The binding site on the bacterial YdhG-like domain-containing protein posed a mixed chemical problem. Aromatic and aliphatic side chains lay among loops rich in lysine, asparagine and glutamine, so a binder had to cover nonpolar surface while finding partners for the polar groups around it. A minibinder of 77 residues was varied against this site. All structures and binding outcomes described here came from computation, and none was measured.

Target sequence: MPSEKNFTPIFDQLKKILKEYEPEMVVKTDSSEQYYLDTHKINPVNNKIIFFAATIIKKNYVSFYLMPIYSYPELLNEIPDSLRKRMQGKSCFNFKAPDDDLFQELKILTNKGYQKYKEMDLI

Starting binder sequence: MKDEKETYEDLIEDMLEDIAMQFYMLSQELSMYRAMQKKEGKDPNIKDIKKIIEYFMSGMKKDLEQMLEEFEKEEKQ

In the starting model, the binder's first helix ran from the target's K59 and N60 loop, across F51, M67 and Y70, to the loop spanning N43 to N46. Its second helix met target Y70, Q88 and K90. Each variant was made from the running best, initially this design, and compared with it.

The first variant combined D14N and Y55W. Binder D14 had hydrogen-bonded to target K59 and N60, while binder Y55 had rested against target Y70, P73 and K90. The pair was predicted to be harmful. Tryptophan kept the tyrosine's contacts, but asparagine lost the bonds to target N60, suggesting that this loop preferred a carboxylate to a neutral amide.

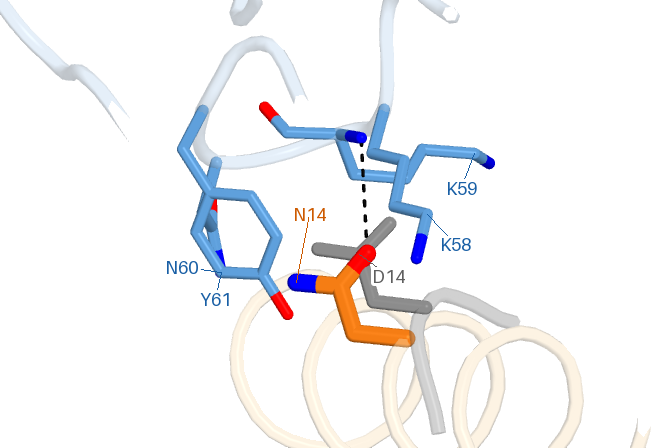
D14N beside target K58, K59, N60 and Y61, with the old side chain in gray, the new one in orange and target residues in blue. The close-ups each come from a single predicted structure, whose polar contacts are dashed; the text follows the consensus of the predictions, so the two can differ.

M25E and A35M came next. Binder M25 had contacted target F51, M67, Y70 and S91, and binder A35 had touched target P44 and V45. This variant was expected to be a stronger binder and became the running best, carrying both mutations forward. Glutamate stayed against target M67 and Y70 and added a hydrogen bond to S91, while methionine reached target N43, P44 and I50. The new polar bond, the fuller packing or both could have accounted for the gain.

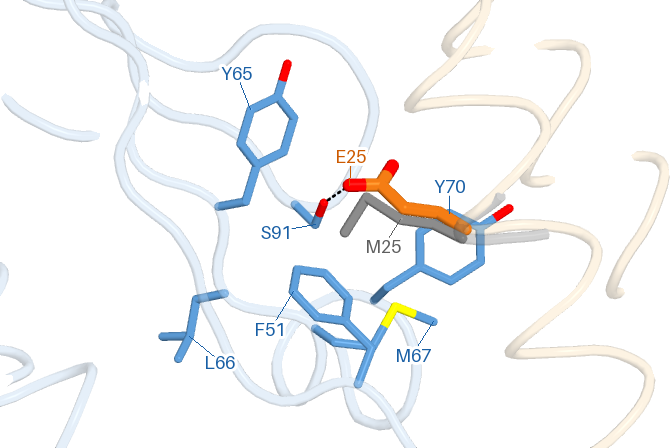
M25E among target F51, Y65, M67, Y70 and S91.

The reversion E25M was paired with Y55M, replacing the binder's hydrogen-bond partner for target S91 and its ring beside target Y70 and K90. A weaker binder was expected. Binder M25 regained target F51 but could not keep the bond, and binder M55 only grazed target K90. Binder D18 also lost polar links to target K58, Y61 and Q88, so the added nonpolar contact apparently did not cover the losses.

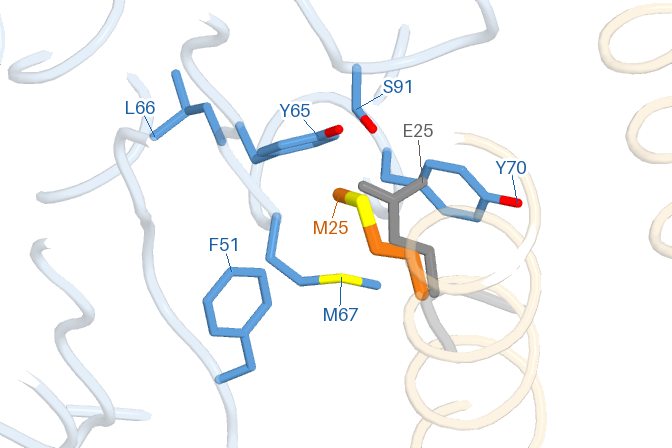
E25M with target F51, Y65, M67, Y70 and S91.

D14G and F56P changed one residue in each helix. Binder D14 had gripped the target's K59 and N60 loop, whereas binder F56 had only brushed target Y70. Together the mutations were predicted to be very harmful. Glycine made no lasting target contact, and proline remained marginal to the interface. Besides removing the loop hydrogen bonds, the pair may have destabilized the binder, since both residues tend to disrupt helices.

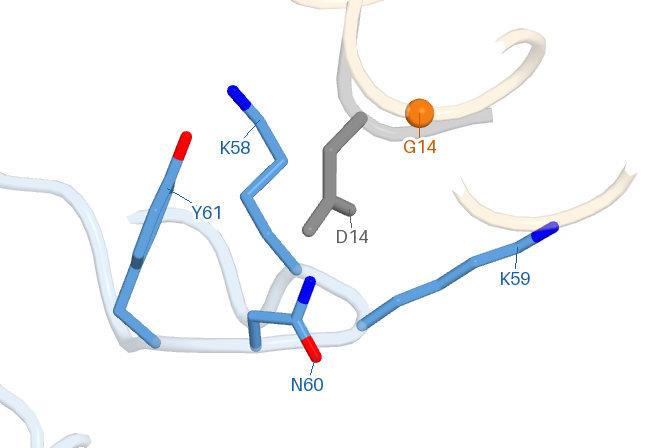
D14G next to target K58, K59, N60 and Y61.

In the variant carrying K39L and Y55H, the original lysine had formed a salt bridge with target D121, and the tyrosine had lain against target Y70 and K90. The combination was predicted to be harmful. Histidine kept those neighbors and bonded to the backbone of target Y70, but leucine found no stable partner. Loss of the salt bridge was a plausible contributor.

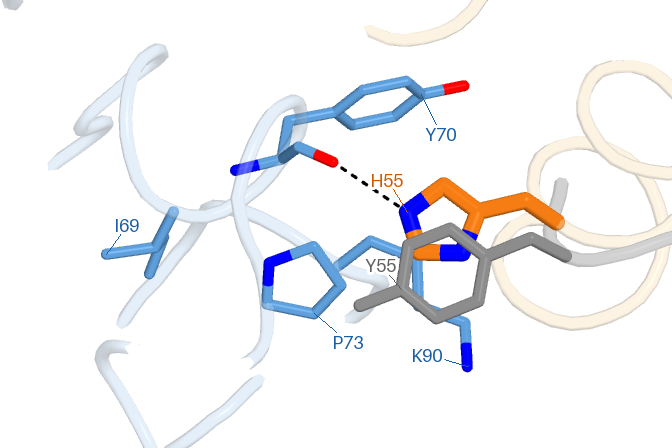
Y55H near target I69, Y70, P73 and K90.

E29A and M35A shortened two binder side chains. E29 had contacted target Y70 and hydrogen-bonded to S71, while the methionine had covered target N43, P44 and I50. The result was expected to be a much weaker binder. The alanines retained only target Y70 and P44, respectively, so the cost probably reflected lost hydrogen bonding and packing together.

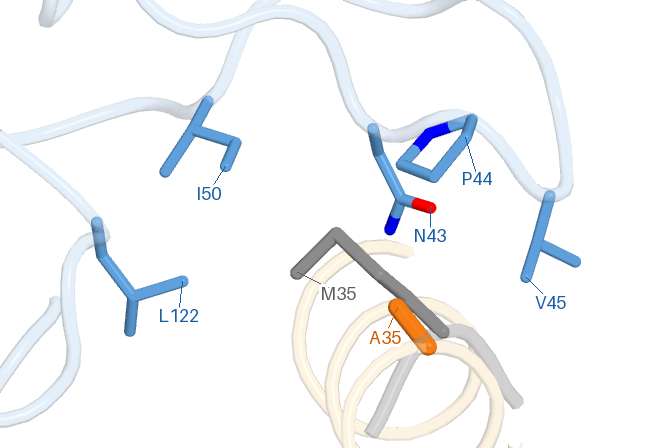
M35A beside target N43, P44, V45, I50 and L122.

L11Q and Q22T altered peripheral positions, where binder L11 had lightly touched target N60 and binder Q22 had skimmed target Q88 and G89. These mutations were predicted to be harmful. Binder Q11 remained peripheral, but T22 formed a hydrogen bond to target S91 while binder E25 lost its own. The threonine may have displaced a better partner for that hydroxyl.

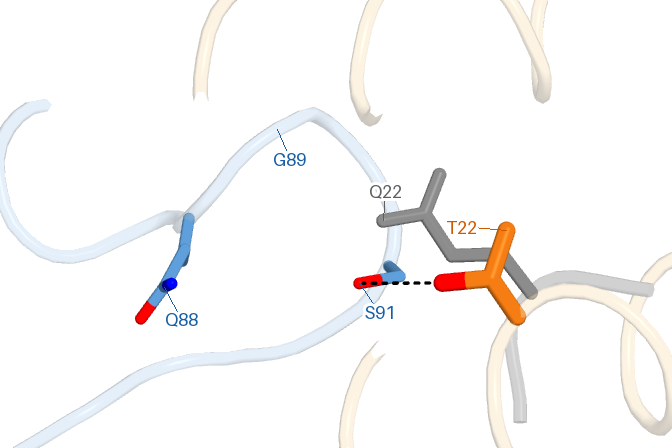
Q22T with target Q88, G89 and S91.

E25L was then combined with D63Q. Binder E25 had bonded to target S91, and binder D63 had touched target Q88 and bonded to the G89 backbone. The variant was expected to be a weaker binder. Leucine nestled against target F51, Y65, M67 and Y70, while glutamine scarcely reached the target. As with methionine, wider nonpolar contact at position 25 seemed a poor exchange for the hydrogen bond.

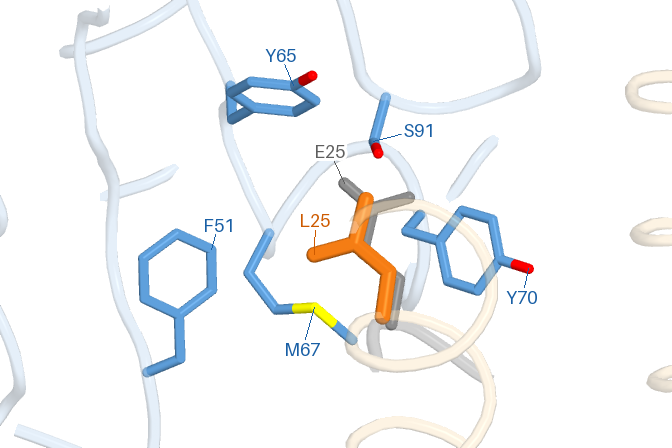
E25L among target F51, Y65, M67, Y70 and S91.

E13R and E25D replaced binder glutamates that had formed a salt bridge with target K59 and a hydrogen bond with target S91, respectively. The pair was predicted to be harmful. Aspartate preserved the contacts of position 25, whereas arginine put a positive charge close to target K59. Repulsion was a likely cause, although the shorter acid could also have contributed.

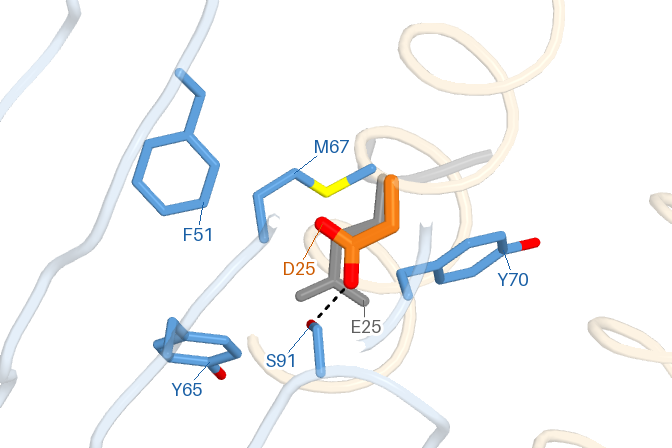
E25D beside target F51, Y65, M67, Y70 and S91.

Another variant joined L26R to K39V. Binder L26 had made only glancing contact with target Y70, and binder K39 had paired with target D121. A much weaker binder was expected. The complex could not be modelled with confidence, so no new contacts were available to explain the result.

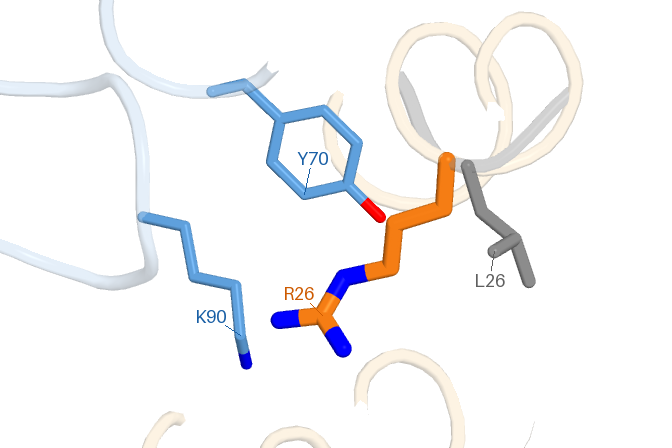
L26R with target Y70 and K90.

Y24M and D63S followed. Binder Y24 had leaned on target F51, and binder D63 had engaged target Q88 and G89. The mutations were predicted to be helpful, and both joined M25E and A35M in the running best. Methionine kept the contact with target F51, while serine hardly touched the target. Elsewhere, binder M21 gained target Y36, binder E29 gained target M67, and binder Q66 bonded to the backbone of target M87, although binder D18 lost its salt bridge to target K58. The slimmer side chains may have let the helices settle differently, but neither could be credited alone.

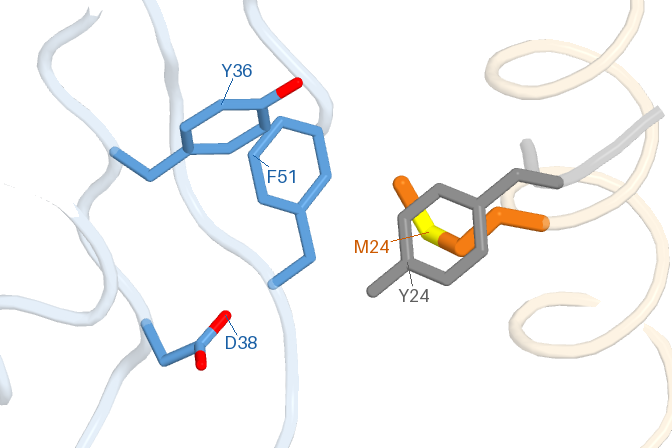
Y24M near target Y36, D38 and F51.

On this new background, L26F was paired with S31N. Binder L26 had grazed target Y70, and binder S31 had hydrogen-bonded to target N43 and N46 while touching V45. The pair was predicted to be harmless but offered no clear gain, and the running best was retained. Phenylalanine still only grazed the target, and binder N31 kept a backbone bond to target N43 and contact with N46. New hydrogen bonds from binder Y55 and S58 may have offset those lost.

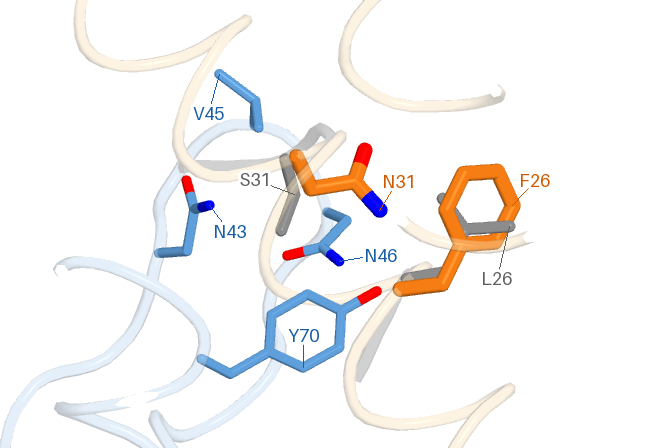
S31N and L26F with target N43, V45, N46 and Y70.

L11A and F56L reduced two nonpolar binder residues that had made only faint contact with target N60 and Y70, respectively. This variant was expected to be a much weaker binder. Alanine stayed marginal and leucine settled against target Y70 and K90, while binder E13, E25 and E29 each lost some packing. The contacts did not readily explain so large a drop, and the original residues may have supported the binder's own fold.

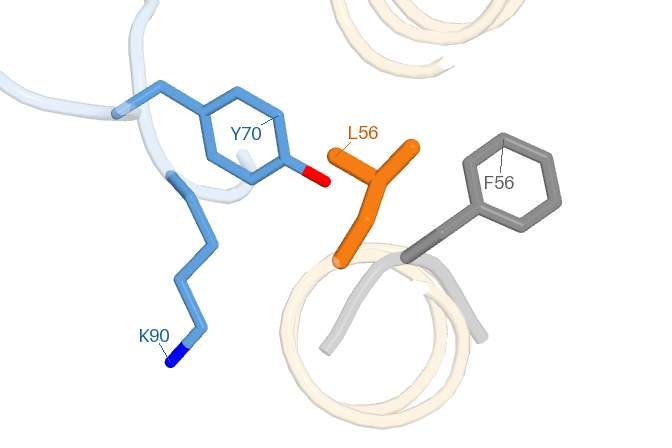
F56L beside target Y70 and K90.

M21F came with F56I. Binder M21 had sat against target Y36, F51 and Y65, with binder F56 at the fringe of target Y70. The combination was predicted to be harmful. The new phenylalanine kept the methionine's partners and added target A54 and I56, and isoleucine rested on target Y70. These broader contacts left the outcome unexplained, though losing the ring at position 56 may again have mattered.

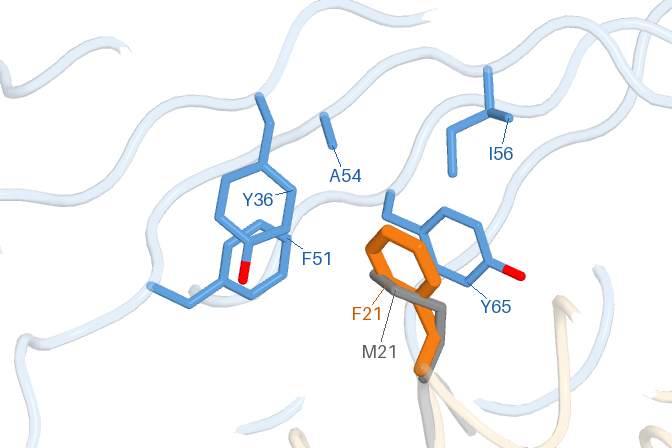
M21F among target Y36, F51, A54, I56 and Y65.

E25W and M35F introduced aromatic rings where glutamate had contacted target M67, Y70 and S91 and methionine had touched target N43 and P44. They were predicted to be very harmful. Tryptophan spread onto target F51 and Y65 without bonding to S91, and phenylalanine reached only target P44. Binder D18, M21 and Q28 also lost contacts, suggesting that the added bulk disturbed the seating of the first helix.

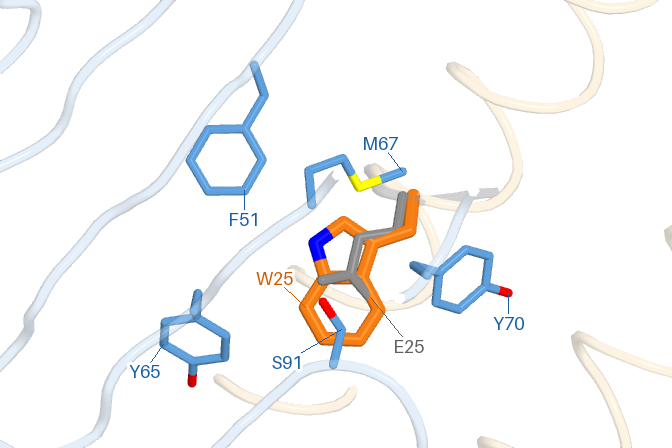
E25W with target F51, Y65, M67, Y70 and S91.

E25D was tried again, now with K39Y, changing the binder's partners for target S91 and D121. The variant was expected to be a weaker binder. Aspartate again kept the hydrogen bond and the contacts with target M67 and Y70, but tyrosine had no persistent partner. The missing salt bridge offered the simplest explanation, without excluding a cost from the shorter acid.

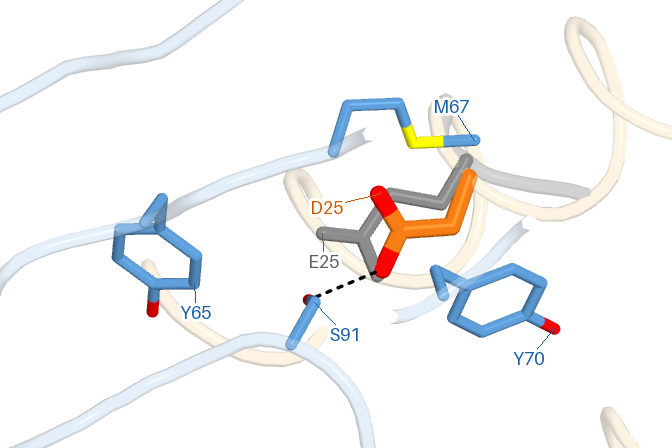
E25D near target Y65, M67, Y70 and S91.

E25R and E70K reversed two binder charges. E25 had bonded to target S91, and binder E70 had formed a salt bridge with target K96. The reversals were predicted to be very harmful. Arginine still bonded to target S91, but the new lysine lay close to target K96, and binder E13 and D14 lost contacts with target K59. Added positive charge probably suited this lysine-rich surface poorly.

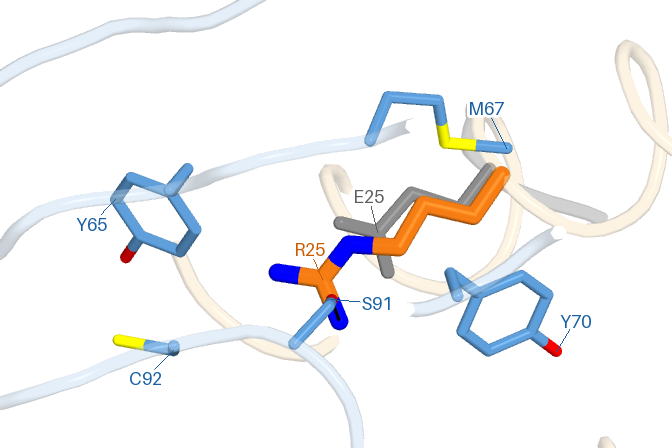
E25R beside target Y65, M67, Y70, S91 and C92.

Y55M and Q66K both lay in the second helix, where tyrosine had contacted target Y70 and K90 and glutamine had bonded to the backbone of target M87 and G89. A weaker binder was expected. Methionine retained only target Y70, while lysine bonded to the backbone of target K85 and M87. Reduced packing at position 55 may have contributed, as may the lost bond between binder D18 and target Q88.

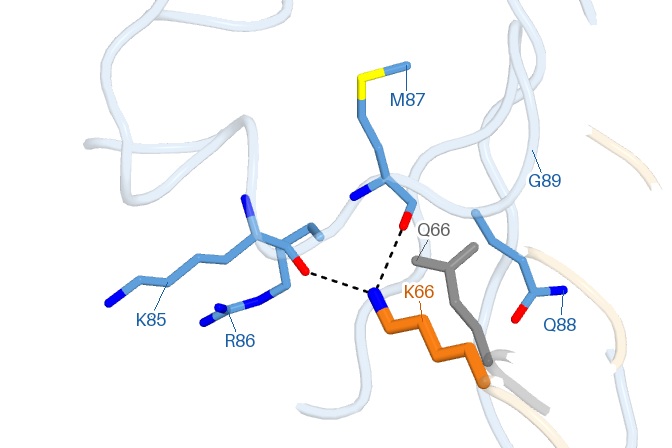
Q66K with target K85, R86, M87, Q88 and G89.

The best design overall carried Y24M, M25E, A35M and D63S. It was expected to be a much stronger binder than the starting design, and its interface was modelled with confidence.

Final binder sequence: MKDEKETYEDLIEDMLEDIAMQFMELSQELSMYRMMQKKEGKDPNIKDIKKIIEYFMSGMKKSLEQMLEEFEKEEKQ

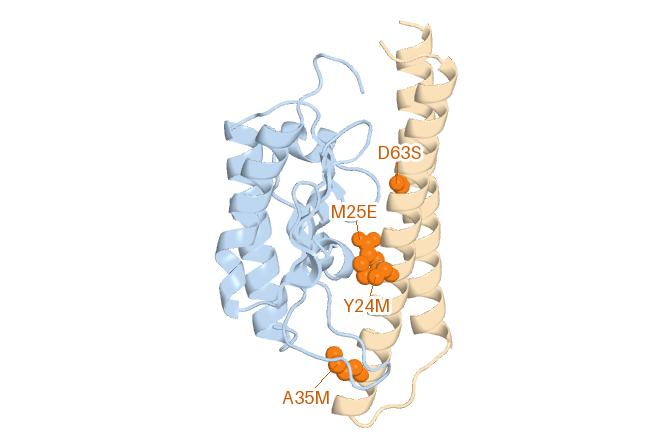
The whole final complex, with the target in pale blue, the binder in pale orange and the side chains changed by Y24M, M25E, A35M and D63S as orange spheres.

Because mutations came in pairs, preferences at single positions remained inferences. The predictions favored an interface carried mainly by the first helix, with flexible nonpolar side chains at binder positions 21 and 24 against target F51 and at position 35 against target N43 and P44. Between these, they favored polar residues that both packed and hydrogen-bonded: binder E25 with target S91, binder Q28 with the backbone of target F51, and binder E29 with target S71. Around the edges, the favored design placed acids at binder positions 13 and 14 by the target's K59 loop, acids at 70 and 74 by target K96, and lysine at 39 opposite target D121. It also kept binder Y55 against target Y70 and K90, and binder F56 despite its slight contact.

The predictions disfavored variants that put positive charge beside target lysines, introduced glycine and proline into the helices, trimmed interface side chains to alanine, or replaced binder E25 with a nonpolar, shorter or basic residue. Overall, they favored matched charges and well-placed hydrogen bonds around moderately sized nonpolar groups over extra hydrophobic bulk.